# Redesigning an antibody against an LprI-like protein

The target is a Cognatishimia protein containing a lysozyme inhibitor LprI-like N-terminal domain, and the sequence may cover only that domain. The site is mostly helical, mixing charged, polar and hydrophobic side chains.

Target: MRILTFLLALLAAPVVADDLDCSNAMTQQAMNQCAHASYELADEELNRAYKLAVAQAREMDEYLQDGEEPAVTLLRDAQRAWIAFRDKACEVDSLVVRGGSMQPLIYAGCLEQQTRARTESLLAFAKGML

Starting antibody Fv: VH: EVQLVQSGAELKKPGESLKISCKASGYDLIFLYIVWVRQMPGEGLEWMGSIFPFSPVTRYSLSFEGRVTFSVDKSTTTAYLQWSSLKVSDSAIYYCARRRNRFTVESRFDPWGQGTLVTVSS VL: DIVMTQSPSSLSASVGDRVTITCRASQSIDDSLNWYQQKPGKAPKVLIYAADELYSGIPSRFSGSGSGSHFTLTISSLQPEDFATYYCQESSLGGTATFGQGTKVEIK

Here is the predicted structure of the unmutated complex.
Amino acid sequence: MRILTFLLALLAAPVVADDLDCSNAMTQQAMNQCAHASYELADEELNRAYKLAVAQAREMDEYLQDGEEPAVTLLRDAQRAWIAFRDKACEVDSLVVRGGSMQPLIYAGCLEQQTRARTESLLAFAKGML
Amino acid sequence: EVQLVQSGAELKKPGESLKISCKASGYDLIFLYIVWVRQMPGEGLEWMGSIFPFSPVTRYSLSFEGRVTFSVDKSTTTAYLQWSSLKVSDSAIYYCARRRNRFTVESRFDPWGQGTLVTVSS
Amino acid sequence: DIVMTQSPSSLSASVGDRVTITCRASQSIDDSLNWYQQKPGKAPKVLIYAADELYSGIPSRFSGSGSGSHFTLTISSLQPEDFATYYCQESSLGGTATFGQGTKVEIK
């Protein structure tokens, strides 16, 4: 779109994120890059949801009894376990096209789907919903 | 058991091109971010940007956009940092480091390469 | 971009002293802050992540605190191997990873 700025700006040369038009991605490489970018946006949403969930867990911990494990510790441990699961499960999902140029697309799509589902769970926790 | 091994020191003149390497061993490069960090003599750490090799996707800090290029060779599990025309002000130590997928708890840089000293002088 | 400002730029301390280093972000980064230690001629290593989480293998005399825009690294009883330069780093989701300018801890 900044066609006149191609001579000025990086929108130059080989195809870095700056040149990517995800509304019209036609090559496998462009589709792979767009899928990764979409996952990264979902990851940003996840991070915001997690911070809200931590805030809720810290409120719960104001009432922590002797011998109870803090809610913030349980939440962080659950999140770390979930991240490890997500990454490994999505590696496995991508094996259906192992070694092919489509593998990054399948991997990123899996990451995004898993990440958006977890985000919903964290937001529900943060709101105190049952 | 993940290691990042960087290429050796470079002595260059202004205007020359340069490509330095960061080879990953004991791990598959395609599932993680590689980041680049500059440290000028006697100064602090500067994040230059990142590459996610699998797609690939690059991001540059505003200070380095248009001044360097990141790339990767998946077959050799090697990431590269490249200048088309070096300046004396590019003299520094350059580190690569691993960043796992971008969640806050996992966003720290670990491990680091040993660093590559680049000296640019007339 | 987020600007990260550490204080002090340097300090002198004796073995056994309690050392406190602060880091301020130009905008809220919640708890998305890491602390690194670097010794001369060596690559940095992570000490603390997520503002207050101690990295595996790091001695318990290191601790982090803070959220939002004000963060603190504390060394409860300085040891000879702790003389180094310390960096904070924002790890916010925006894909950036800006470091503070560093704090050099020297022998008094």
């Amino acid at each position: 779109m900044r066609i006149l700025t191609f001579l000025l700006a990086l929108l130059a040369a080989p195809v870095v994120a700056d040149d990517l038009d995800c509304s019209n991605a036609m090559t496998q490489q462009a589709m792979n890059q767009c899928a990764h970018a979409s996952y990264e946006l979902a990851d940003e949403e996840l991070n915001r949801a997690y911070k809200l969930a931590v805030a809720q867990a810290r409120e719960m911990d104001e009432y922590l009894q002797d011998g109870e494990e803090p809610a913030v510790t349980l939440l962080r441990d659950a999140q770390r376990a979930w991240i490890a699961f997500r990454d490994k499960a999505c590696e496995v999902d991508s094996l259906v096209v192992r070694g092919g140029s489509m593998q990054p697309l399948i991997y990123a799509g899996c990451l995004e789907q898993q990440t958006r589902a977890r985000t919903e769970s964290l937001l529900a926790f943060a709101k105190g919903m049952l | 058991e993940v290691q990042l091994v960087q290429s050796g020191a470079e002595l260059k003149k202004p205007g020359e091109s340069l490509k330095i390497s960061c080879k990953a061993s004991g791990y598959d490069l395609i599932f993680l971010y590689i980041v680049w960090v500059r440290q000028m003599p006697g100064e602090g750490l500067e994040w230059m940007g990142s590459i996610f090799p699998f797609s690939p996707v690059t991001r540059y800090s505003l200070s380095f956009e248009g001044r360097v290029t990141f790339s990767v060779d998946k077959s050799t599990t090697t990431a590269y940092l490249q200048w088309s025309s070096l300046k004396v002000s590019d003299s520094a130590i350059y580190y690569c480091a691993r960043r796992r997928n971008r969640f806050t708890v996992e966003s720290r840089f670990d491990p680091w390469g040993q660093g590559t000293l680049v000296t640019v002088s007339s | 971009d987020i600007v990260m400002t550490q204080s002090p730029s340097s300090l002198s301390a004796s073995v056994g002293d309690r050392v406190t280093i602060t880091c301020r972000a130009s905008q809220s980064i919640d708890d998305s802050l890491n602390w690194y230690q670097q010794k001369p001629g060596k690559a940095p290593k992570v000490l603390i992540y997520a503002a207050d989480e101690l990295y595996s293998g790091i001695p318990s005399r290191f601790s982090g605190s803070g959220s939002g825009s004000h963060f603190t690294l504390t060394i409860s009883s300085l040891q000879p191997e702790d003389f180094a330069t310390y960096y904070c780093q924002e790890s916010s989701l925006g894909g950036t990873a800006t470091f503070g300018q560093g704090t050099k801890v020297e022998i008094k």

Nothing here has been made or tested, so all structures and binding effects are predictions. Each design modifies the incumbent, the best so far, and is compared with it. Numbering is sequential along each chain, and residues without a chain label are the target's.

## Design 1

Q: Heavy-chain V105, in CDR-H3, rests against Y50 and R80. Is the V105I variant predicted to bind tighter or looser?

A: Tighter, and it becomes the incumbent. Isoleucine keeps both contacts and reaches Q79, so its extra carbon probably fills spare room.

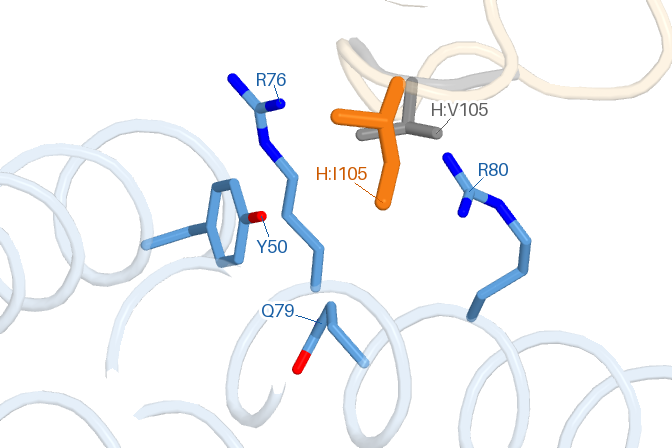
Heavy-chain V105I beside Y50, Q79 and R80, with the old side chain gray, the new one orange and target residues blue. Here and below, any dashes link polar atoms that lie close in one sampled model; only those that persist from model to model count as bonds in the text.

## Design 2

Q: Heavy-chain P56, in CDR-H2, hydrogen-bonds to Q33 through its backbone. Does P56H bind more tightly in the model?

A: No, about as tightly, so the incumbent stays. Histidine keeps the bond, which needs no particular side chain.

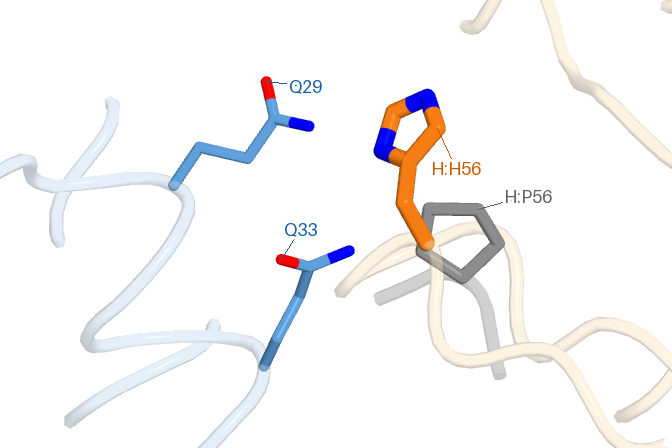
Heavy-chain P56H with Q29 and Q33.

## Design 3

Q: Heavy-chain F103 lies against L46, N47, Y50, Q79 and I83, while light-chain T96 has no steady target contact. Is predicted binding better with heavy-chain F103T and light-chain T96I?

A: Yes, better, and both are kept. The new threonine hydrogen-bonds to D43 and R86 and still touches I83, while the isoleucine makes no steady contact. Satisfying those charged groups may outweigh the lost packing, though neither substitution is tried alone.

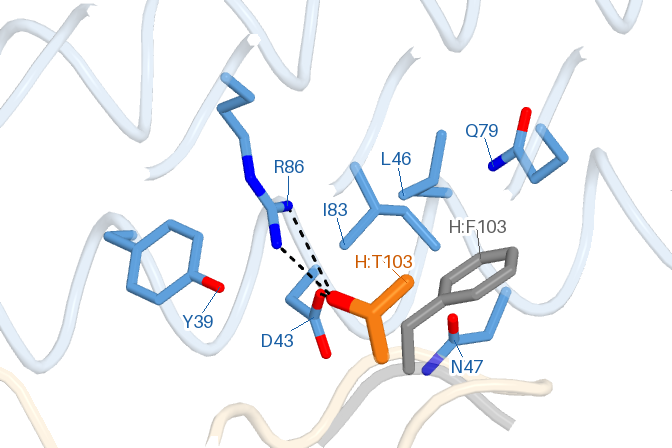
Heavy-chain F103T with D43, I83 and R86.

## Design 4

Q: Heavy-chain F54 touches Q103, P104 and Y107, and heavy-chain I105 touches Y50, Q79, R80 and I83. Do F54L and I105T together improve computed binding?

A: No, they are a regression and are dropped. Leucine loses Q103 and threonine keeps only Y50. Reduced packing at either position could be responsible.

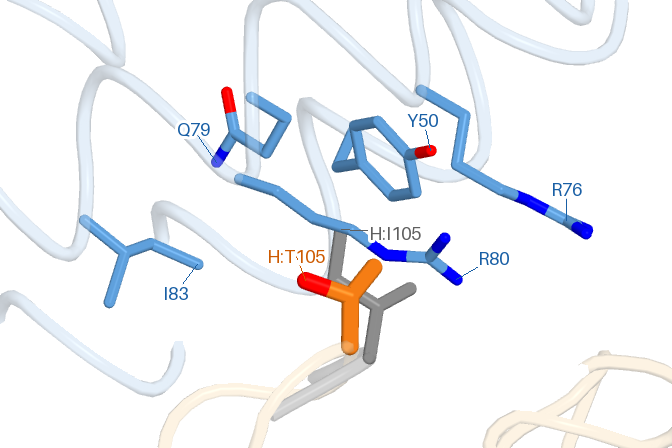
Heavy-chain I105T with Y50, Q79, R80 and I83.

## Design 5

Q: Heavy-chain S55 touches Q33, and the framework's light-chain Y49 packs against and hydrogen-bonds to R80. How do heavy-chain S55T and light-chain Y49R alter the modelled interaction?

A: They leave it about the same, and neither is kept. Threonine adds N32, while arginine brings a like charge near R80 and light-chain D30 loses its salt bridge to K51. The contacts do not explain why this costs so little.

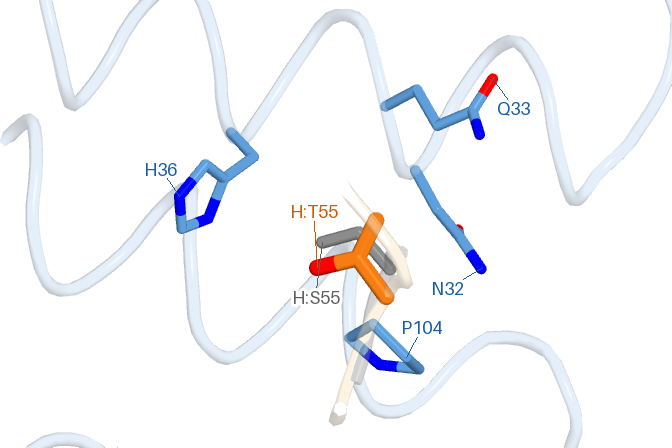
Heavy-chain S55T with N32 and Q33.

## Design 6

Q: Light-chain E53, in CDR-L2, forms a salt bridge with R76. Is E53T expected to bind tighter or looser?

A: Tighter, making it the incumbent. Threonine hydrogen-bonds to R80, and light-chain S67 gains a bond to R58. The glutamate may be dispensable because nearby light-chain aspartates can pair with R76.

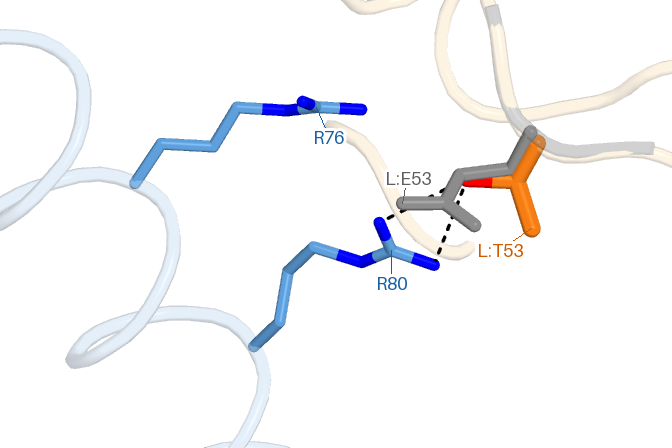
Light-chain E53T with R76 and R80, the old binder overlaid on the new pose.

## Design 7

Q: Heavy-chain V57 touches Q33 and H36, and heavy-chain T103 bonds to D43 and R86. Do V57F and T103Q make predicted binding tighter?

A: No, it is about as tight, and the incumbent stands. Phenylalanine adds A37 and E40. Glutamine bonds to D43 and N47 but gives up R86, so gains and losses may cancel.

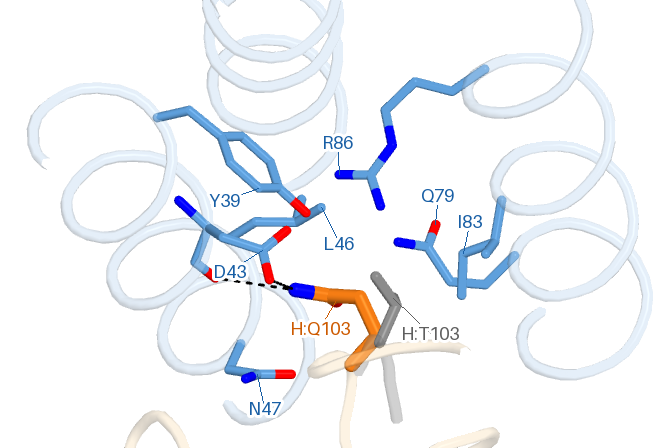
Heavy-chain T103Q with D43, N47 and R86.

## Design 8

Q: Heavy-chain V57 meets Q33 and H36, while light-chain I29 grazes K51. Is modelled binding better with heavy-chain V57S and light-chain I29V?

A: No, worse, so both are discarded. Serine loses Q33, valine still grazes K51, and light-chain D30 loses a salt bridge to R58. Either thinner packing or a disturbed CDR-L1 could explain it.

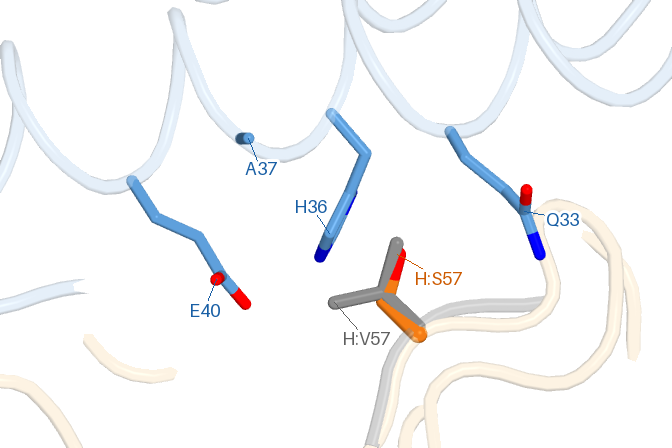
Heavy-chain V57S with Q33 and H36.

## Design 9

Q: Heavy-chain S55 touches Q33, and light-chain D31 forms a salt bridge with R76. Are heavy-chain S55N and light-chain D31Y a predicted improvement?

A: No, a large regression, and neither is kept. Asparagine bonds to H36, while tyrosine only brushes V54. The pose shifts and heavy-chain Y33 loses its bonds to H36 and E40, perhaps because the R76 anchor is gone.

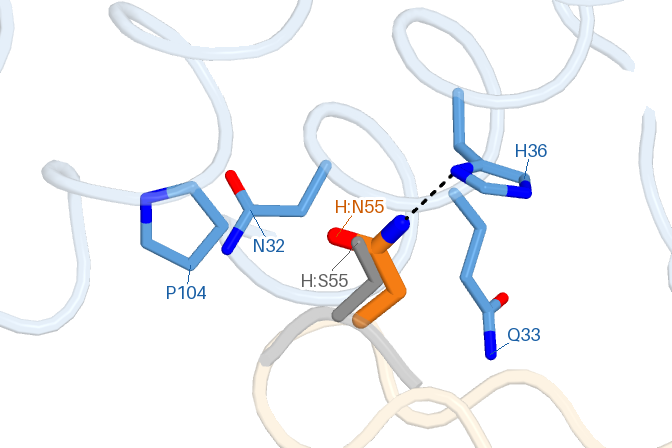
Heavy-chain S55N with Q33 and H36.

## Design 10

Q: Heavy-chain F54 sits against Q103, P104 and Y107. How does F54L alone alter the computed interaction?

A: It weakens it, so phenylalanine stays. Leucine holds only P104, suggesting that this patch favors a broad aromatic ring.

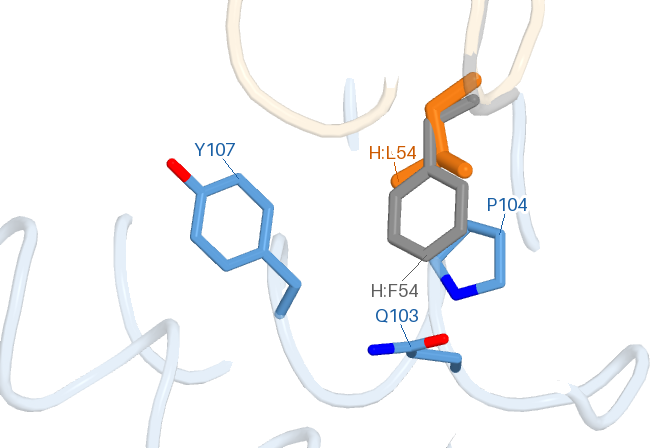
Heavy-chain F54L with Q103, P104 and Y107.

## Design 11

Q: Heavy-chain L32 has no steady target contact, and heavy-chain V57 touches Q33 and H36. With L32Y and V57F, is predicted binding tighter or looser?

A: Tighter, and both join the incumbent. Phenylalanine again adds A37 and E40, and heavy-chain R100 gains salt bridges to D87 and E91. Tyrosine makes no steady contact but might reposition the neighboring CDR-H3, so the credit cannot be divided.

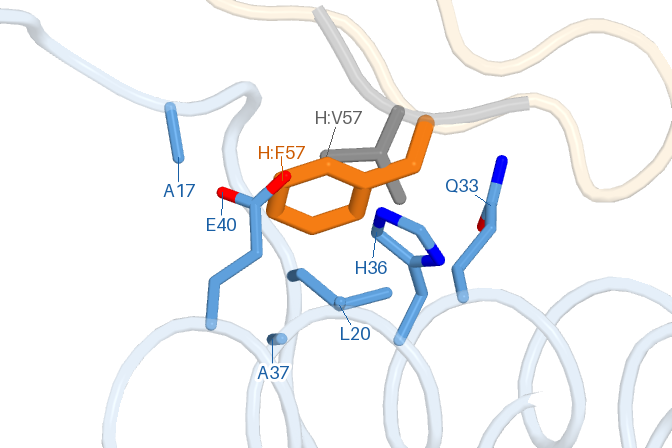
Heavy-chain V57F with Q33, H36, A37 and E40.

## Design 12

Q: Heavy-chain F52 packs against H36 and Y107. Is F52W modelled to bind more tightly?

A: No, far less tightly, and it is dropped. Tryptophan keeps both contacts and adds P104, which does not explain the loss. Its larger ring may strain a snug fit.

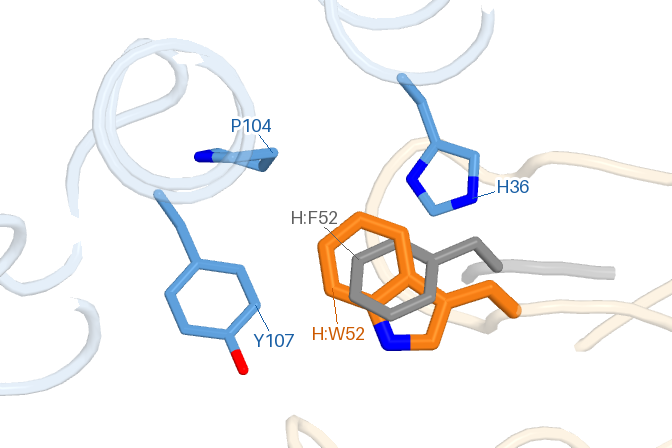
Heavy-chain F52W with H36, P104 and Y107.

## Design 13

Q: Heavy-chain S55 now touches N32 and Q33. Is binding expected to be better with S55R?

A: No, far worse, so serine remains. Arginine only skims Q29 and Q33, while heavy-chain F52 loses Y107 and heavy-chain P56 loses its bond to Q33. The long side chain probably displaces CDR-H2.

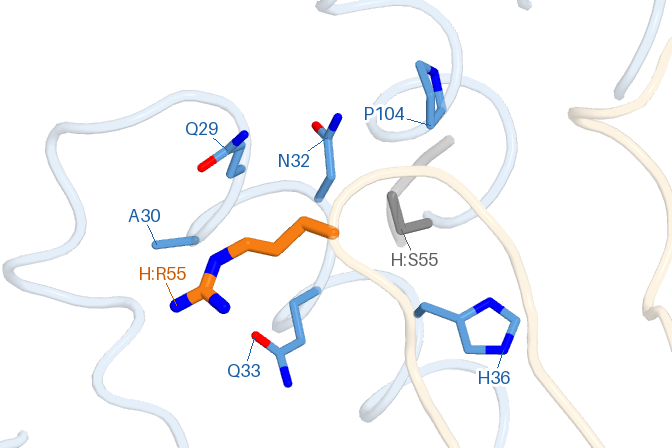
Heavy-chain S55R with Q29, N32 and Q33.

## Design 14

Q: Heavy-chain P56 touches Q29 and bonds to Q33, and heavy-chain T103 bonds to D43 and R86. Do P56S and T103S improve predicted binding?

A: No, they are a regression, and the incumbent holds. The first serine hardly reaches Q33, and the second keeps D43 and I83 but loses R86. Either loss could matter.

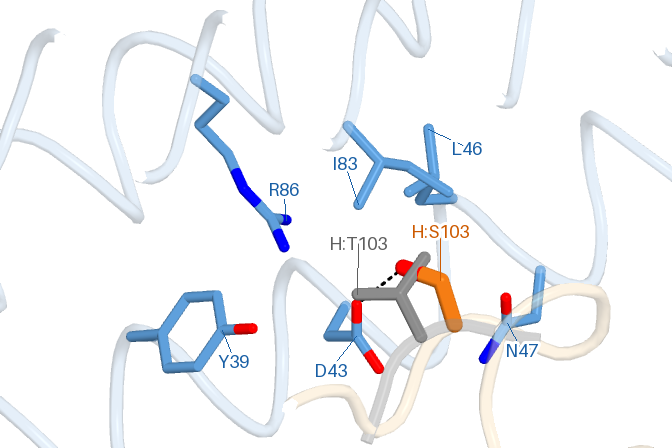
Heavy-chain T103S with D43, I83 and R86.

## Design 15

Q: Heavy-chain F52 contacts H36 and Y107, and heavy-chain N101 hydrogen-bonds to D87. How do F52H and N101K alter the modelled interaction?

A: They greatly diminish it and are discarded. Histidine loses Y107. Lysine forms a salt bridge with D87 as heavy-chain R100 loses its own, so it may merely replace an existing pairing.

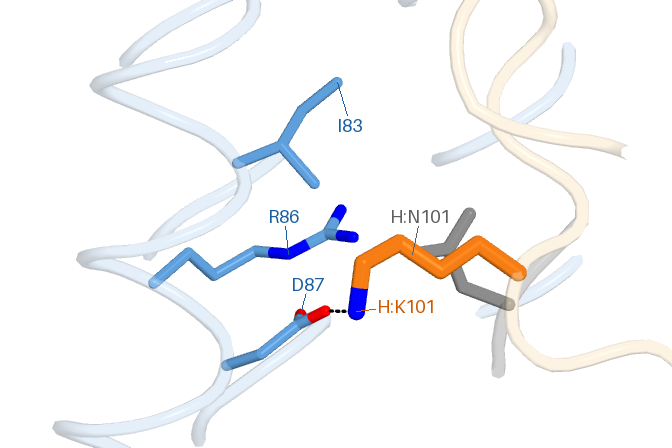
Heavy-chain N101K with I83 and D87.

## Design 16

Q: Heavy-chain S55 lies against N32 and Q33. Is S55N alone predicted to bind tighter or looser?

A: Neither, as it roughly matches the incumbent, which stays. Asparagine keeps both contacts and bonds to the N32 backbone. This points to light-chain D31Y as the problem in design 9, although the incumbent has since changed.

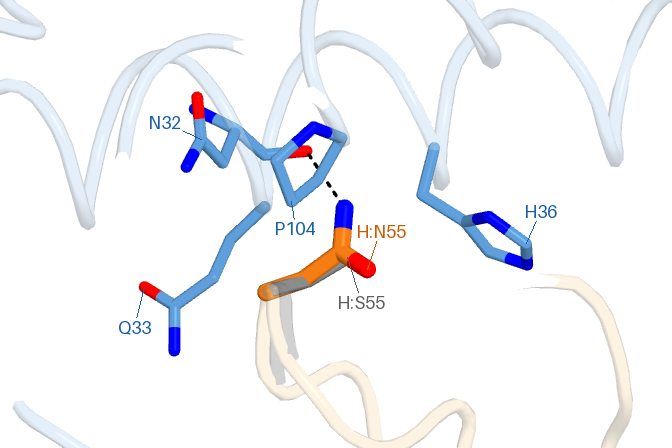
Heavy-chain S55N with N32 and Q33.

## What the target wants

The best overall is design 11, predicted to bind far better than the start, with a confidently modelled interface. It carries heavy-chain L32Y, V57F, F103T and V105I, plus light-chain E53T and T96I.

Final design: VH: EVQLVQSGAELKKPGESLKISCKASGYDLIFYYIVWVRQMPGEGLEWMGSIFPFSPFTRYSLSFEGRVTFSVDKSTTTAYLQWSSLKVSDSAIYYCARRRNRTTIESRFDPWGQGTLVTVSS VL: DIVMTQSPSSLSASVGDRVTITCRASQSIDDSLNWYQQKPGKAPKVLIYAADTLYSGIPSRFSGSGSGSHFTLTISSLQPEDFATYYCQESSLGGIATFGQGTKVEIK

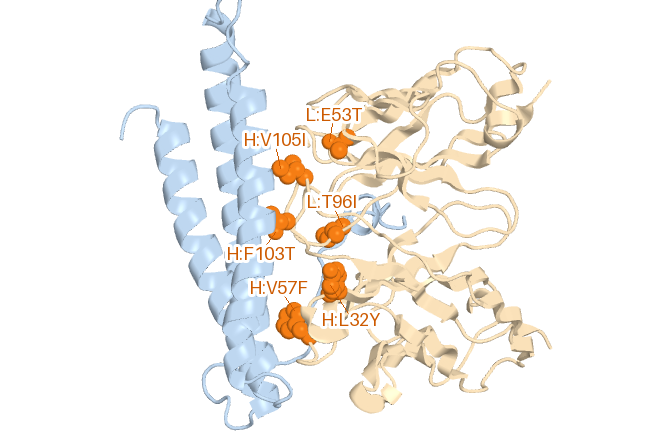
The final complex, with the target pale blue, the binder pale orange and changed side chains as orange spheres.

In CDR-H2, the predictions favor phenylalanine at heavy-chain 52, against H36 and Y107, and at heavy-chain 54, with a small or medium polar residue at heavy-chain 55. In CDR-H3, they favor isoleucine at heavy-chain 105, against Y50, Q79 and R80. Phenylalanine at heavy-chain 57 and threonine at heavy-chain 103, which bridges D43 and R86, also look suitable, though each arrives with a second substitution.

Complementary charges surround this packing. Heavy-chain R59, R100 and R102 meet the acidic E40, D43, E44, D87 and E91, while light-chain D30, D31 and D52 meet the basic K51, R58 and R76. At light-chain 53, however, a neutral threonine bonded to R80 is preferred to glutamate.

The predictions argue against tryptophan at heavy-chain 52, leucine at heavy-chain 54, arginine at heavy-chain 55 and, less directly, tyrosine in place of light-chain D31.